Q: The target is a SiaC family regulatory phosphoprotein domain-containing protein from Bacteroidota, possibly just one domain of it.

Target sequence: MEPLIIEATPKTPKVVFDPNENLYEISGRSLPENVVKTYDPVIKWIERNLAKAKGEIKFNFRMDYLNSASAKMISLILTKLEELYASGIKVNVNWFYNTDDDDIQSEGEIYQMLKKVPIKLVGVDDEEGEDDVL

Starting minibinder, 93 residues: MDAVERLRELFKELFGVSDDKEELEKQEKEIDKAEKIIKDEKKRKEFLEFFIDLLEFVAKNVKSPEEKKKLAKLIADFFERKVKKIEEEEEKQ

This is the structural model for those sequences.
Amino acid sequence: MEPLIIEATPKTPKVVFDPNENLYEISGRSLPENVVKTYDPVIKWIERNLAKAKGEIKFNFRMDYLNSASAKMISLILTKLEELYASGIKVNVNWFYNTDDDDIQSEGEIYQMLKKVPIKLVGVDDEEGEDDVL
Amino acid sequence: MDAVERLRELFKELFGVSDDKEELEKQEKEIDKAEKIIKDEKKRKEFLEFFIDLLEFVAKNVKSPEEKKKLAKLIADFFERKVKKIEEEEEKQ
């Protein structure tokens, strides 16, 4: 599988999907003016590549901010991971949140309860930047 | 049906059965506030529809009345916090 690397902008997240490490991460801020343009390549990559995965998928969300349109796309991505999980692929999702960010924490809690893919909530502090999962 | 009306219906459906009148009244006030403070119609619709989608999923797919109410309360609390955060940003102007 060819990796997907999208650099962050002030309004769009960084995306690093690394098949060699079996690690898939979306991080940063997401408030794009055109949410479909931002997320279409991400969703298409997942559809084309992760259905063929033969090992465990470790999928990380490290969001600093999500507008409502972006949150819908994240929910769609989680639904794709849910489908993979239901098919018998080992999928583990980590949802990272800054411990003083109630919004990101709450969004993760909602997804943890609603989605049928395993989602682990990982609280991090600003001073520790690097979390325990790294 | 517009997003405001649909969101009111969903809160009423999910809280009204339990006689949680105070929670329902609180959420109706939060919907009114969101409509007032989110001036951009497209952004307001996107905001409200996100919560509509979550609540619709709960209403359709969660079978236990107890779990349904618990999730609806979690979503309602999240909605309230997002509205408060938007309001605080407007006050900084």
């Amino acid at each position: 599988m060819e990796p997907l690397i999208i650099e962050a902008t002030p309004k769009t997240p960084k995306v690093v999907f690394d098949p060699n490490e079996n690690l898939y991460e979306i991080s940063g801020r997401s408030l794009p003016e055109n949410v479909v343009k931002t997320y279409d390549p991400v969703i298409k990559w997942i559809e084309r590549n992760l259905a063929k995965a033969k090992g465990e998928i470790k999928f990380n969300f490290r969001m600093d901010y999500l507008n409502s349109a972006s949150a819908k796309m994240i929910s769609l991505i989680l639904t794709k991971l849910e489908e993979l999980y239901a098919s018998g692929i080992k999928v583990n999702v980590n949802w990272f949140y800054n411990t003083d960010d109630d919004d990101i924490q709450s969004e993760g809690e909602i997804y943890q309860m609603l989605k049928k893919v395993p989602i682990k909530l990982v609280g991090v502090d600003d001073e520790e930047g690097e979390d325990d999962v790294l | 049906m517009d997003a405001v009306e649909r969101l009111r219906e969903l809160f009423k459906e999910l809280f009204g059965v339990s006689d949680d009148k105070e929670e329902l009244e609180k959420q109706e006030k939060e919907i009114d506030k969101a409509e007032k403070i989110i001036k951009d119609e497209k952004k307001r619709k996107e905001f409200l529809e996100f919560f509509i989608d979550l609540l619709e999923f709960v209403a359709k797919n969660v079978k236990s009345p107890e779990e349904k109410k618990k999730l609806a309360k979690l979503i309602a609390d999240f909605f309230e916090r997002k509205v408060k955060k938007i309001e605080e940003e407007e006050e900084k102007q």

Where do they meet?

A: Mainly along two helical stretches of the target, S68 to E82 and D102 to L114, and nearby loops. The binder's third helix sets F47, E49 and F50 against target S68, A71 and K72. Its third and fourth helices together cover the target's hydrophobic I110, M113 and L114, and the fourth continues toward the acidic target residues D103 and E107. All structures and outcomes here are computed predictions, not measurements.

Q: Is the binder mutant with L71A and F78L predicted to retain less affinity than the starting design?

A: No, it is predicted to hold more, and becomes the working design. In the fourth helix, A71 only grazes target M113 and L114, where leucine packed, while L78 keeps phenylalanine's contacts with target D103, S106, E107 and I110. Binder V58 now reaches target L114, and binder K82 forms a salt bridge with target E107. Smaller side chains may let the helices settle closer, though neither mutation is tested alone.

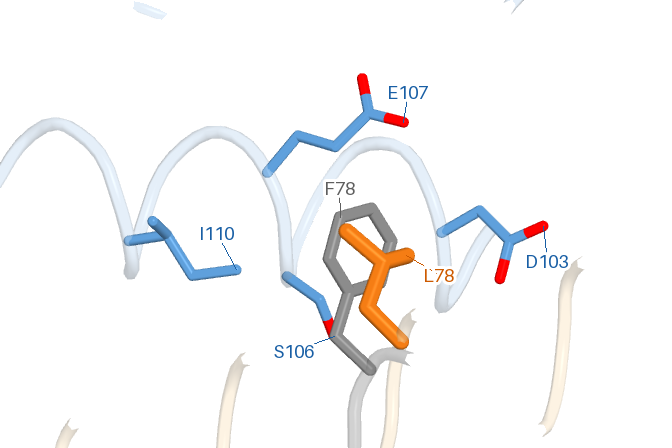
Binder mutation F78L beside target D103, S106, E107 and I110, with the old side chain gray, the new one orange and target residues blue. These views use one predicted model apiece and draw its polar contacts as dashes; a bond that most other predictions lack is treated as absent in the text.

Q: Does N61K bind more tightly or more loosely than the working design in the model?

A: More tightly, by prediction, so it stays. Neither side chain at this third-helix position makes steady contact with the target, so the contacts leave the gain unexplained.

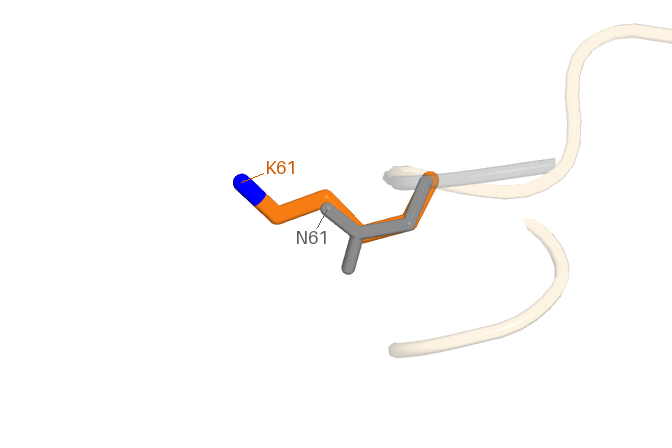
Binder mutation N61K, with no target residue close enough to draw.

Q: Tighter or looser predicted binding after K70N?

A: Looser, and it is dropped. Both side chains lie against target M113. Binder A71 gains packing on target M113 and binder K82 on target D103, but binder L78 loses target E107. Lysine's long carbon chain may cover methionine better than a short, polar asparagine.

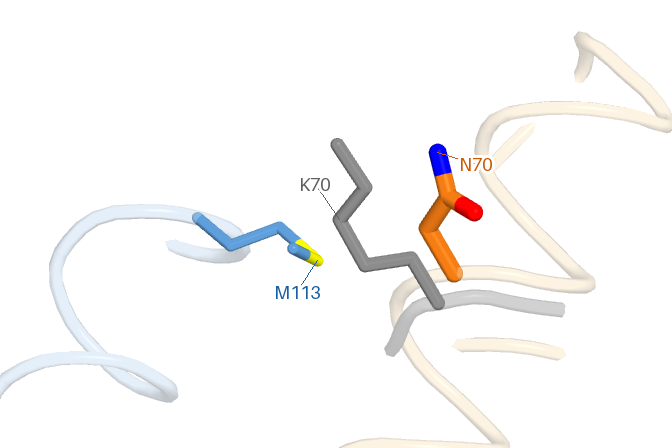
Binder mutation K70N beside target M113.

Q: Does the mutant with R81Q and K82N retain less predicted affinity?

A: Yes, far less, so both are discarded. In the fourth helix, R81 packed on target D102, hydrogen-bonded to its backbone and to target S106, and formed a salt bridge with target D103. Glutamine only brushes those residues. N82 loses the salt bridge to target E107, and binder K85 stops packing on target D103. Removing positive charge opposite this acidic patch is the likely cost.

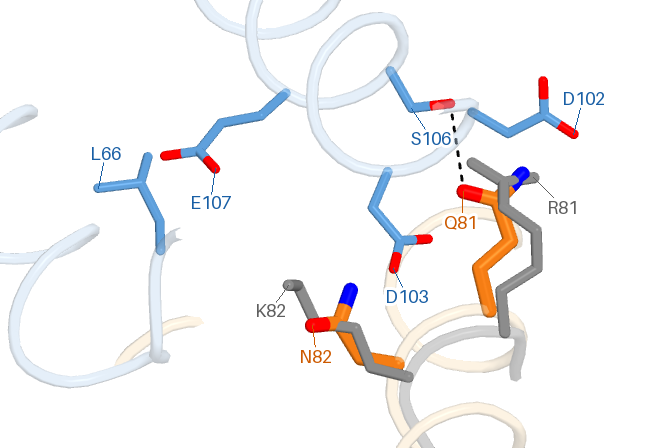
Binder mutations R81Q and K82N near target D102, D103, S106 and E107.

Q: With F50V and R81T, is modelled binding stronger or weaker?

A: Far weaker, and neither is kept. F50 rested on target A71 and K72, and R81 held target D102, D103 and S106. The mutant has no reliable predicted placement, so its contacts cannot be read. Shortening side chains at both ends of the interface may remove too much support.

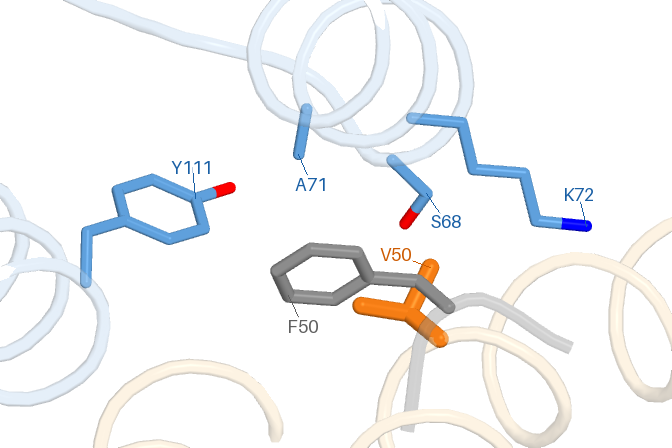
Binder mutation F50V with target S68, A71, K72 and Y111.

Q: Tighter or looser in the prediction after I75L?

A: Looser, so isoleucine stays. Leucine still packs on target I110, but binder L54 loses its contact with that residue. The two side chains are equal in size, which suggests that branching matters to the fit here.

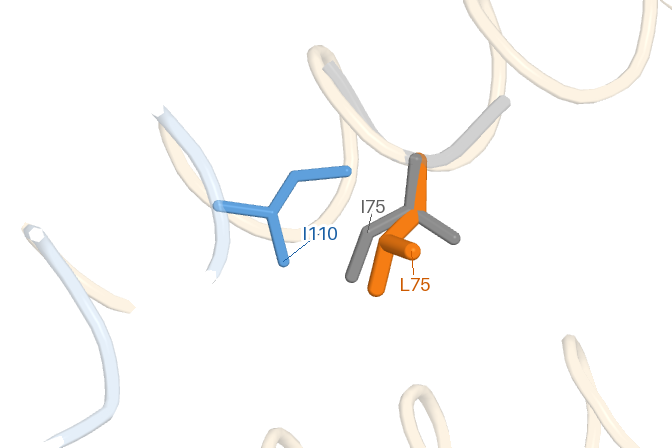
Binder mutation I75L beside target I110.

Q: Is R81N expected to retain less affinity than the working design?

A: Yes, less is expected, and it is set aside. Short, neutral asparagine scarcely reaches target D102 and D103, and arginine's salt bridge and hydrogen bonds disappear. New contacts from binder F50 to target S68 and from binder K85 to target D101 do not compensate. This mutant isolates position 81, and suggests that arginine's reach and charge matter.

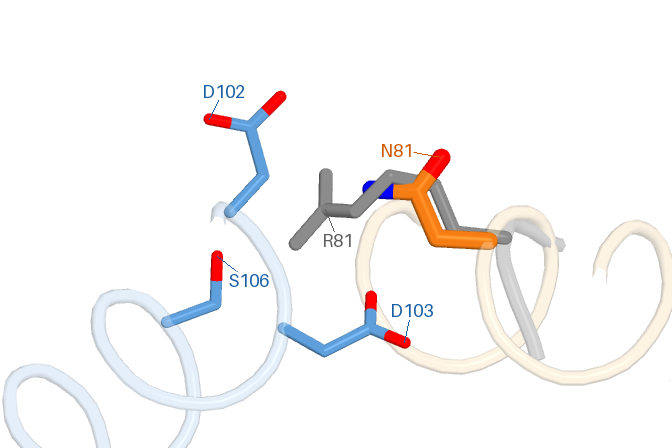
Binder mutation R81N near target D102, D103 and S106.

Q: Do I31T and F50Y together make predicted binding stronger or weaker?

A: Stronger, and both are carried forward. Position 31, in the second helix, has no lasting target contact either way. Y50 keeps the ring against target A71 and K72 and adds a hydrogen bond to target Y111. The new hydroxyl is a plausible cause, though the pairing prevents assigning credit.

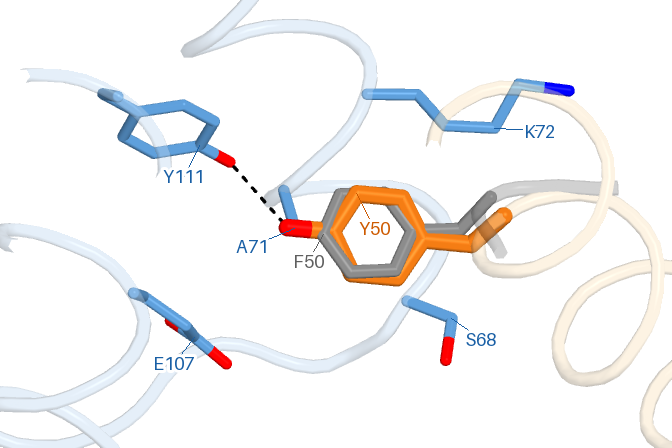
Binder mutation F50Y among target S68, A71, K72, E107 and Y111.

Q: Tighter or looser modelled binding after F57E?

A: Tighter, and it joins the working design. This third-helix glutamate still packs on target L114, as phenylalanine did, and adds a salt bridge to target K115. Binder K61 now forms a salt bridge with target E82 and a hydrogen bond to the backbone of target L114. This edge of the hydrophobic patch seems to reward complementary charges.

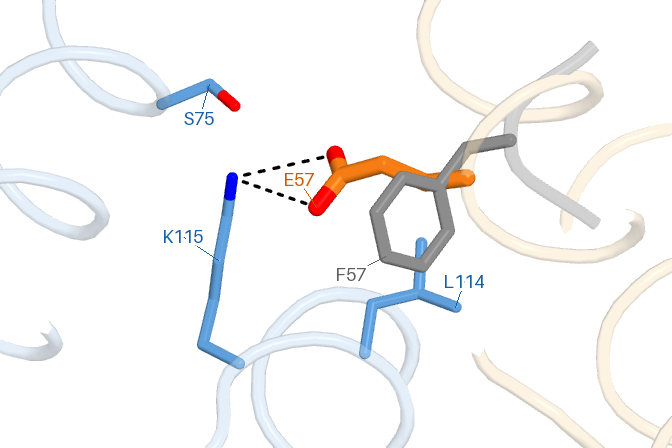
Binder mutation F57E near target S75, L114 and K115.

Q: Does the mutant with E49R and Y50L retain less computed affinity?

A: Yes, less, so neither stays. R49 still touches target K72, but a like charge replaces the salt bridge. L50 packs on target S68, A71 and K72, yet cannot hydrogen-bond to target Y111. Binder L78 also loses target S106. Either mutation could account for the drop.

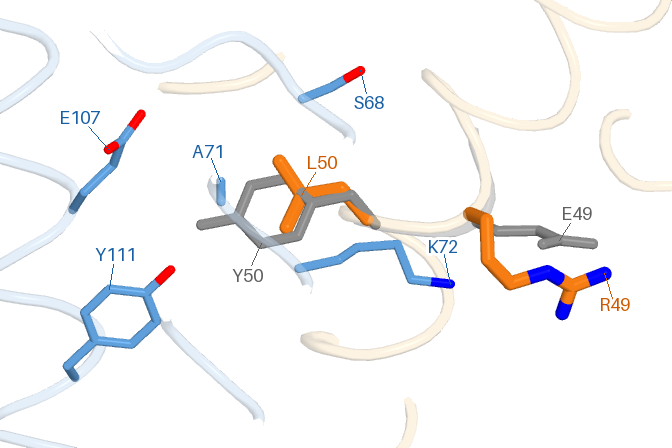
Binder mutations Y50L and E49R near target S68, A71, K72, E107 and Y111.

Q: Is E41P predicted to bind more tightly or more loosely?

A: Neither; predicted binding is about the same, and it is not adopted. This third-helix position has no steady target contact before or after. Proline often disrupts helices, but no cost is apparent here.

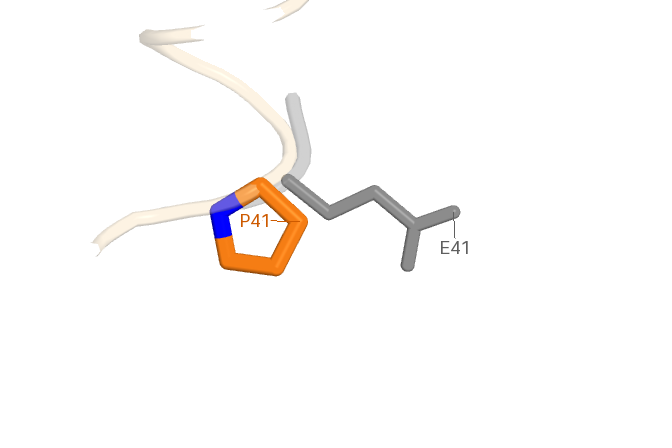
Binder mutation E41P, with no target residue near enough to show.

Q: Tighter or looser predicted binding after V62R and E67G?

A: Neither, really, and the working design stands. In the binder's loop, V62 skimmed target L114, while arginine skims target M113. In the fourth helix, glycine gives up E67's faint contact with target M113. Such marginal contacts probably contribute little.

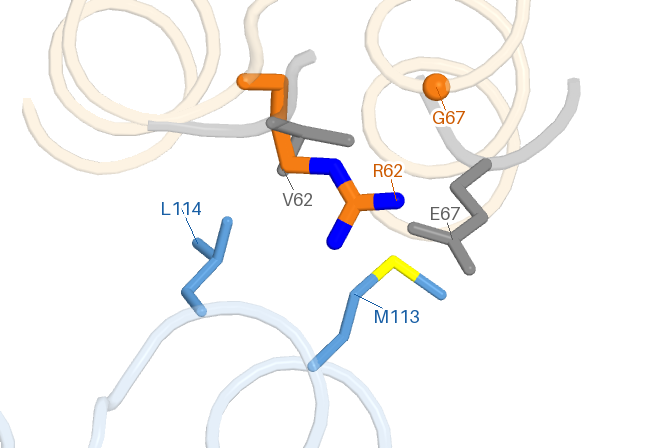
Binder mutations V62R and E67G near target M113 and L114.

Q: Does E13L retain less affinity in the model?

A: No, about the same is predicted, and it is left out. Neither glutamate nor leucine engages the target from this spot in the first helix.

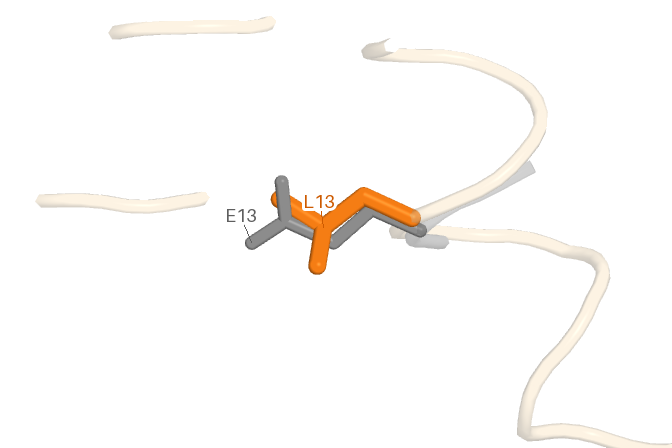
Binder mutation E13L, with no target residue within drawing range.

Q: Does S18A strengthen or weaken predicted binding?

A: Neither appreciably, so serine stays. This first-helix position also lacks steady target contact, with or without its hydroxyl.

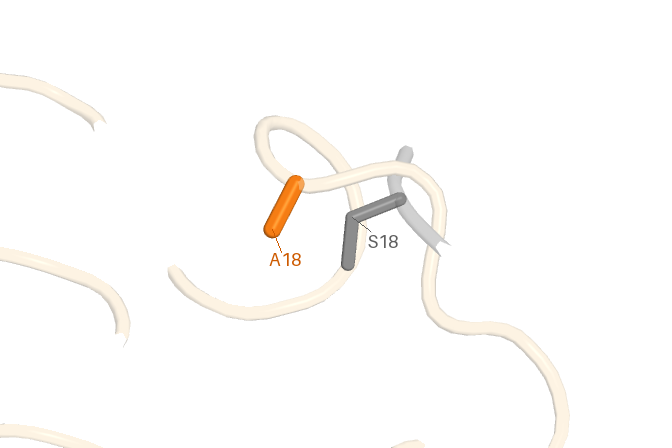
Binder mutation S18A, with no target residue close enough to appear.

Q: Tighter or looser computed binding after V58L and A72L?

A: Tighter, and both are kept. Binder L58 packs on target L114, as valine did, while binder position 72 has no steady target contact either way. Binder E57 gains packing on target K115, and binder L74 on target E109. The larger side chains may fill space at the interface or inside the binder, but their effects cannot be separated.

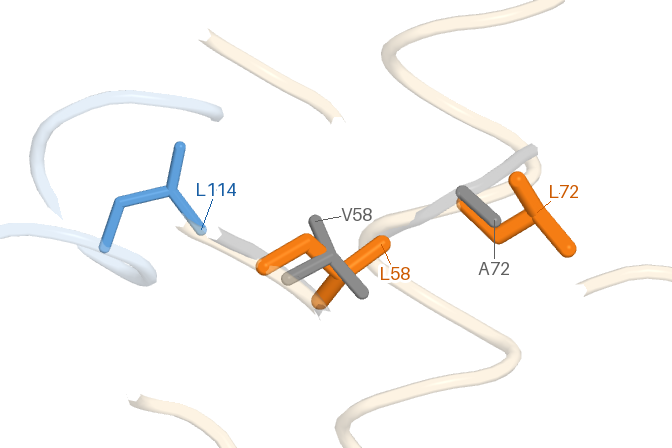
Binder mutations V58L and A72L with target L114.

Q: Is the mutant with D20V and D77N predicted to retain less affinity?

A: Yes, less by prediction, so both are dropped. Neither loop position 20 nor fourth-helix position 77 holds a target contact before or after, so the contacts do not explain the loss.

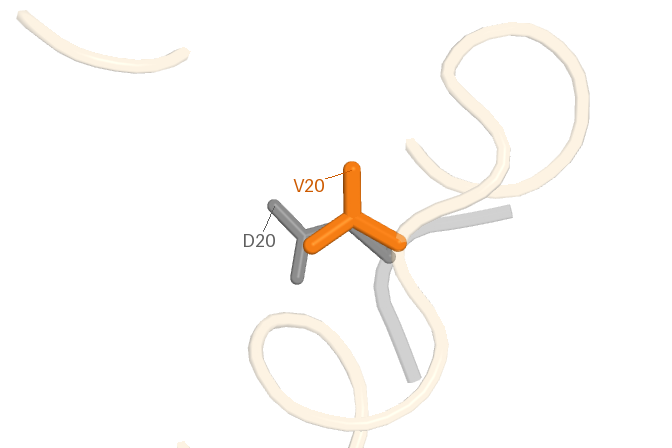
Binder mutation D20V, with no target residue near enough to draw.

Q: Which design comes out best overall?

A: The one carrying I31T, F50Y, F57E, V58L, N61K, L71A, A72L and F78L. It is predicted to bind far better than the start, with a confidently modelled interface.

Final sequence: MDAVERLRELFKELFGVSDDKEELEKQEKETDKAEKIIKDEKKRKEFLEYFIDLLEELAKKVKSPEEKKKALKLIADLFERKVKKIEEEEEKQ

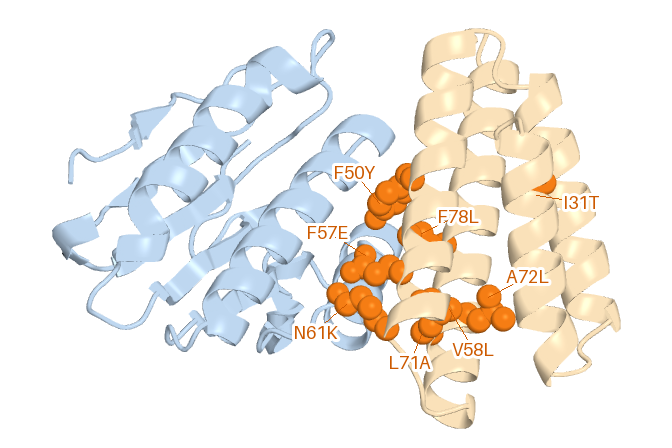
The whole final complex, with the target pale blue, the binder pale orange and side chains that differ from the start as orange spheres.

Q: What does this target want from a binder?

A: The predictions favor a hydrophobic center bordered by matching charges. Binder L54, L74, I75 and L78 surround target I110, binder L58 meets target L114, and binder K70 and a small A71 lie against target M113.

Toward the target's acidic D102, D103 and E107, they favor long, positive side chains: binder R81, the best supported, along with K82 and K85. Target K72 is met by acidic binder E49 and D53, and beside them binder Y50 offers a ring for packing and a hydroxyl for target Y111. At the remaining edge, binder E57 pairs with target K115 and binder K61 with target E82, although E57 also sits near that residue's like charge.

The predictions argue against short, neutral residues at binder 81, asparagine at 70 and leucine at 75. Judging only from paired mutants, also avoid removing the charge at binder 82, reversing it at 49, or losing the ring at 50.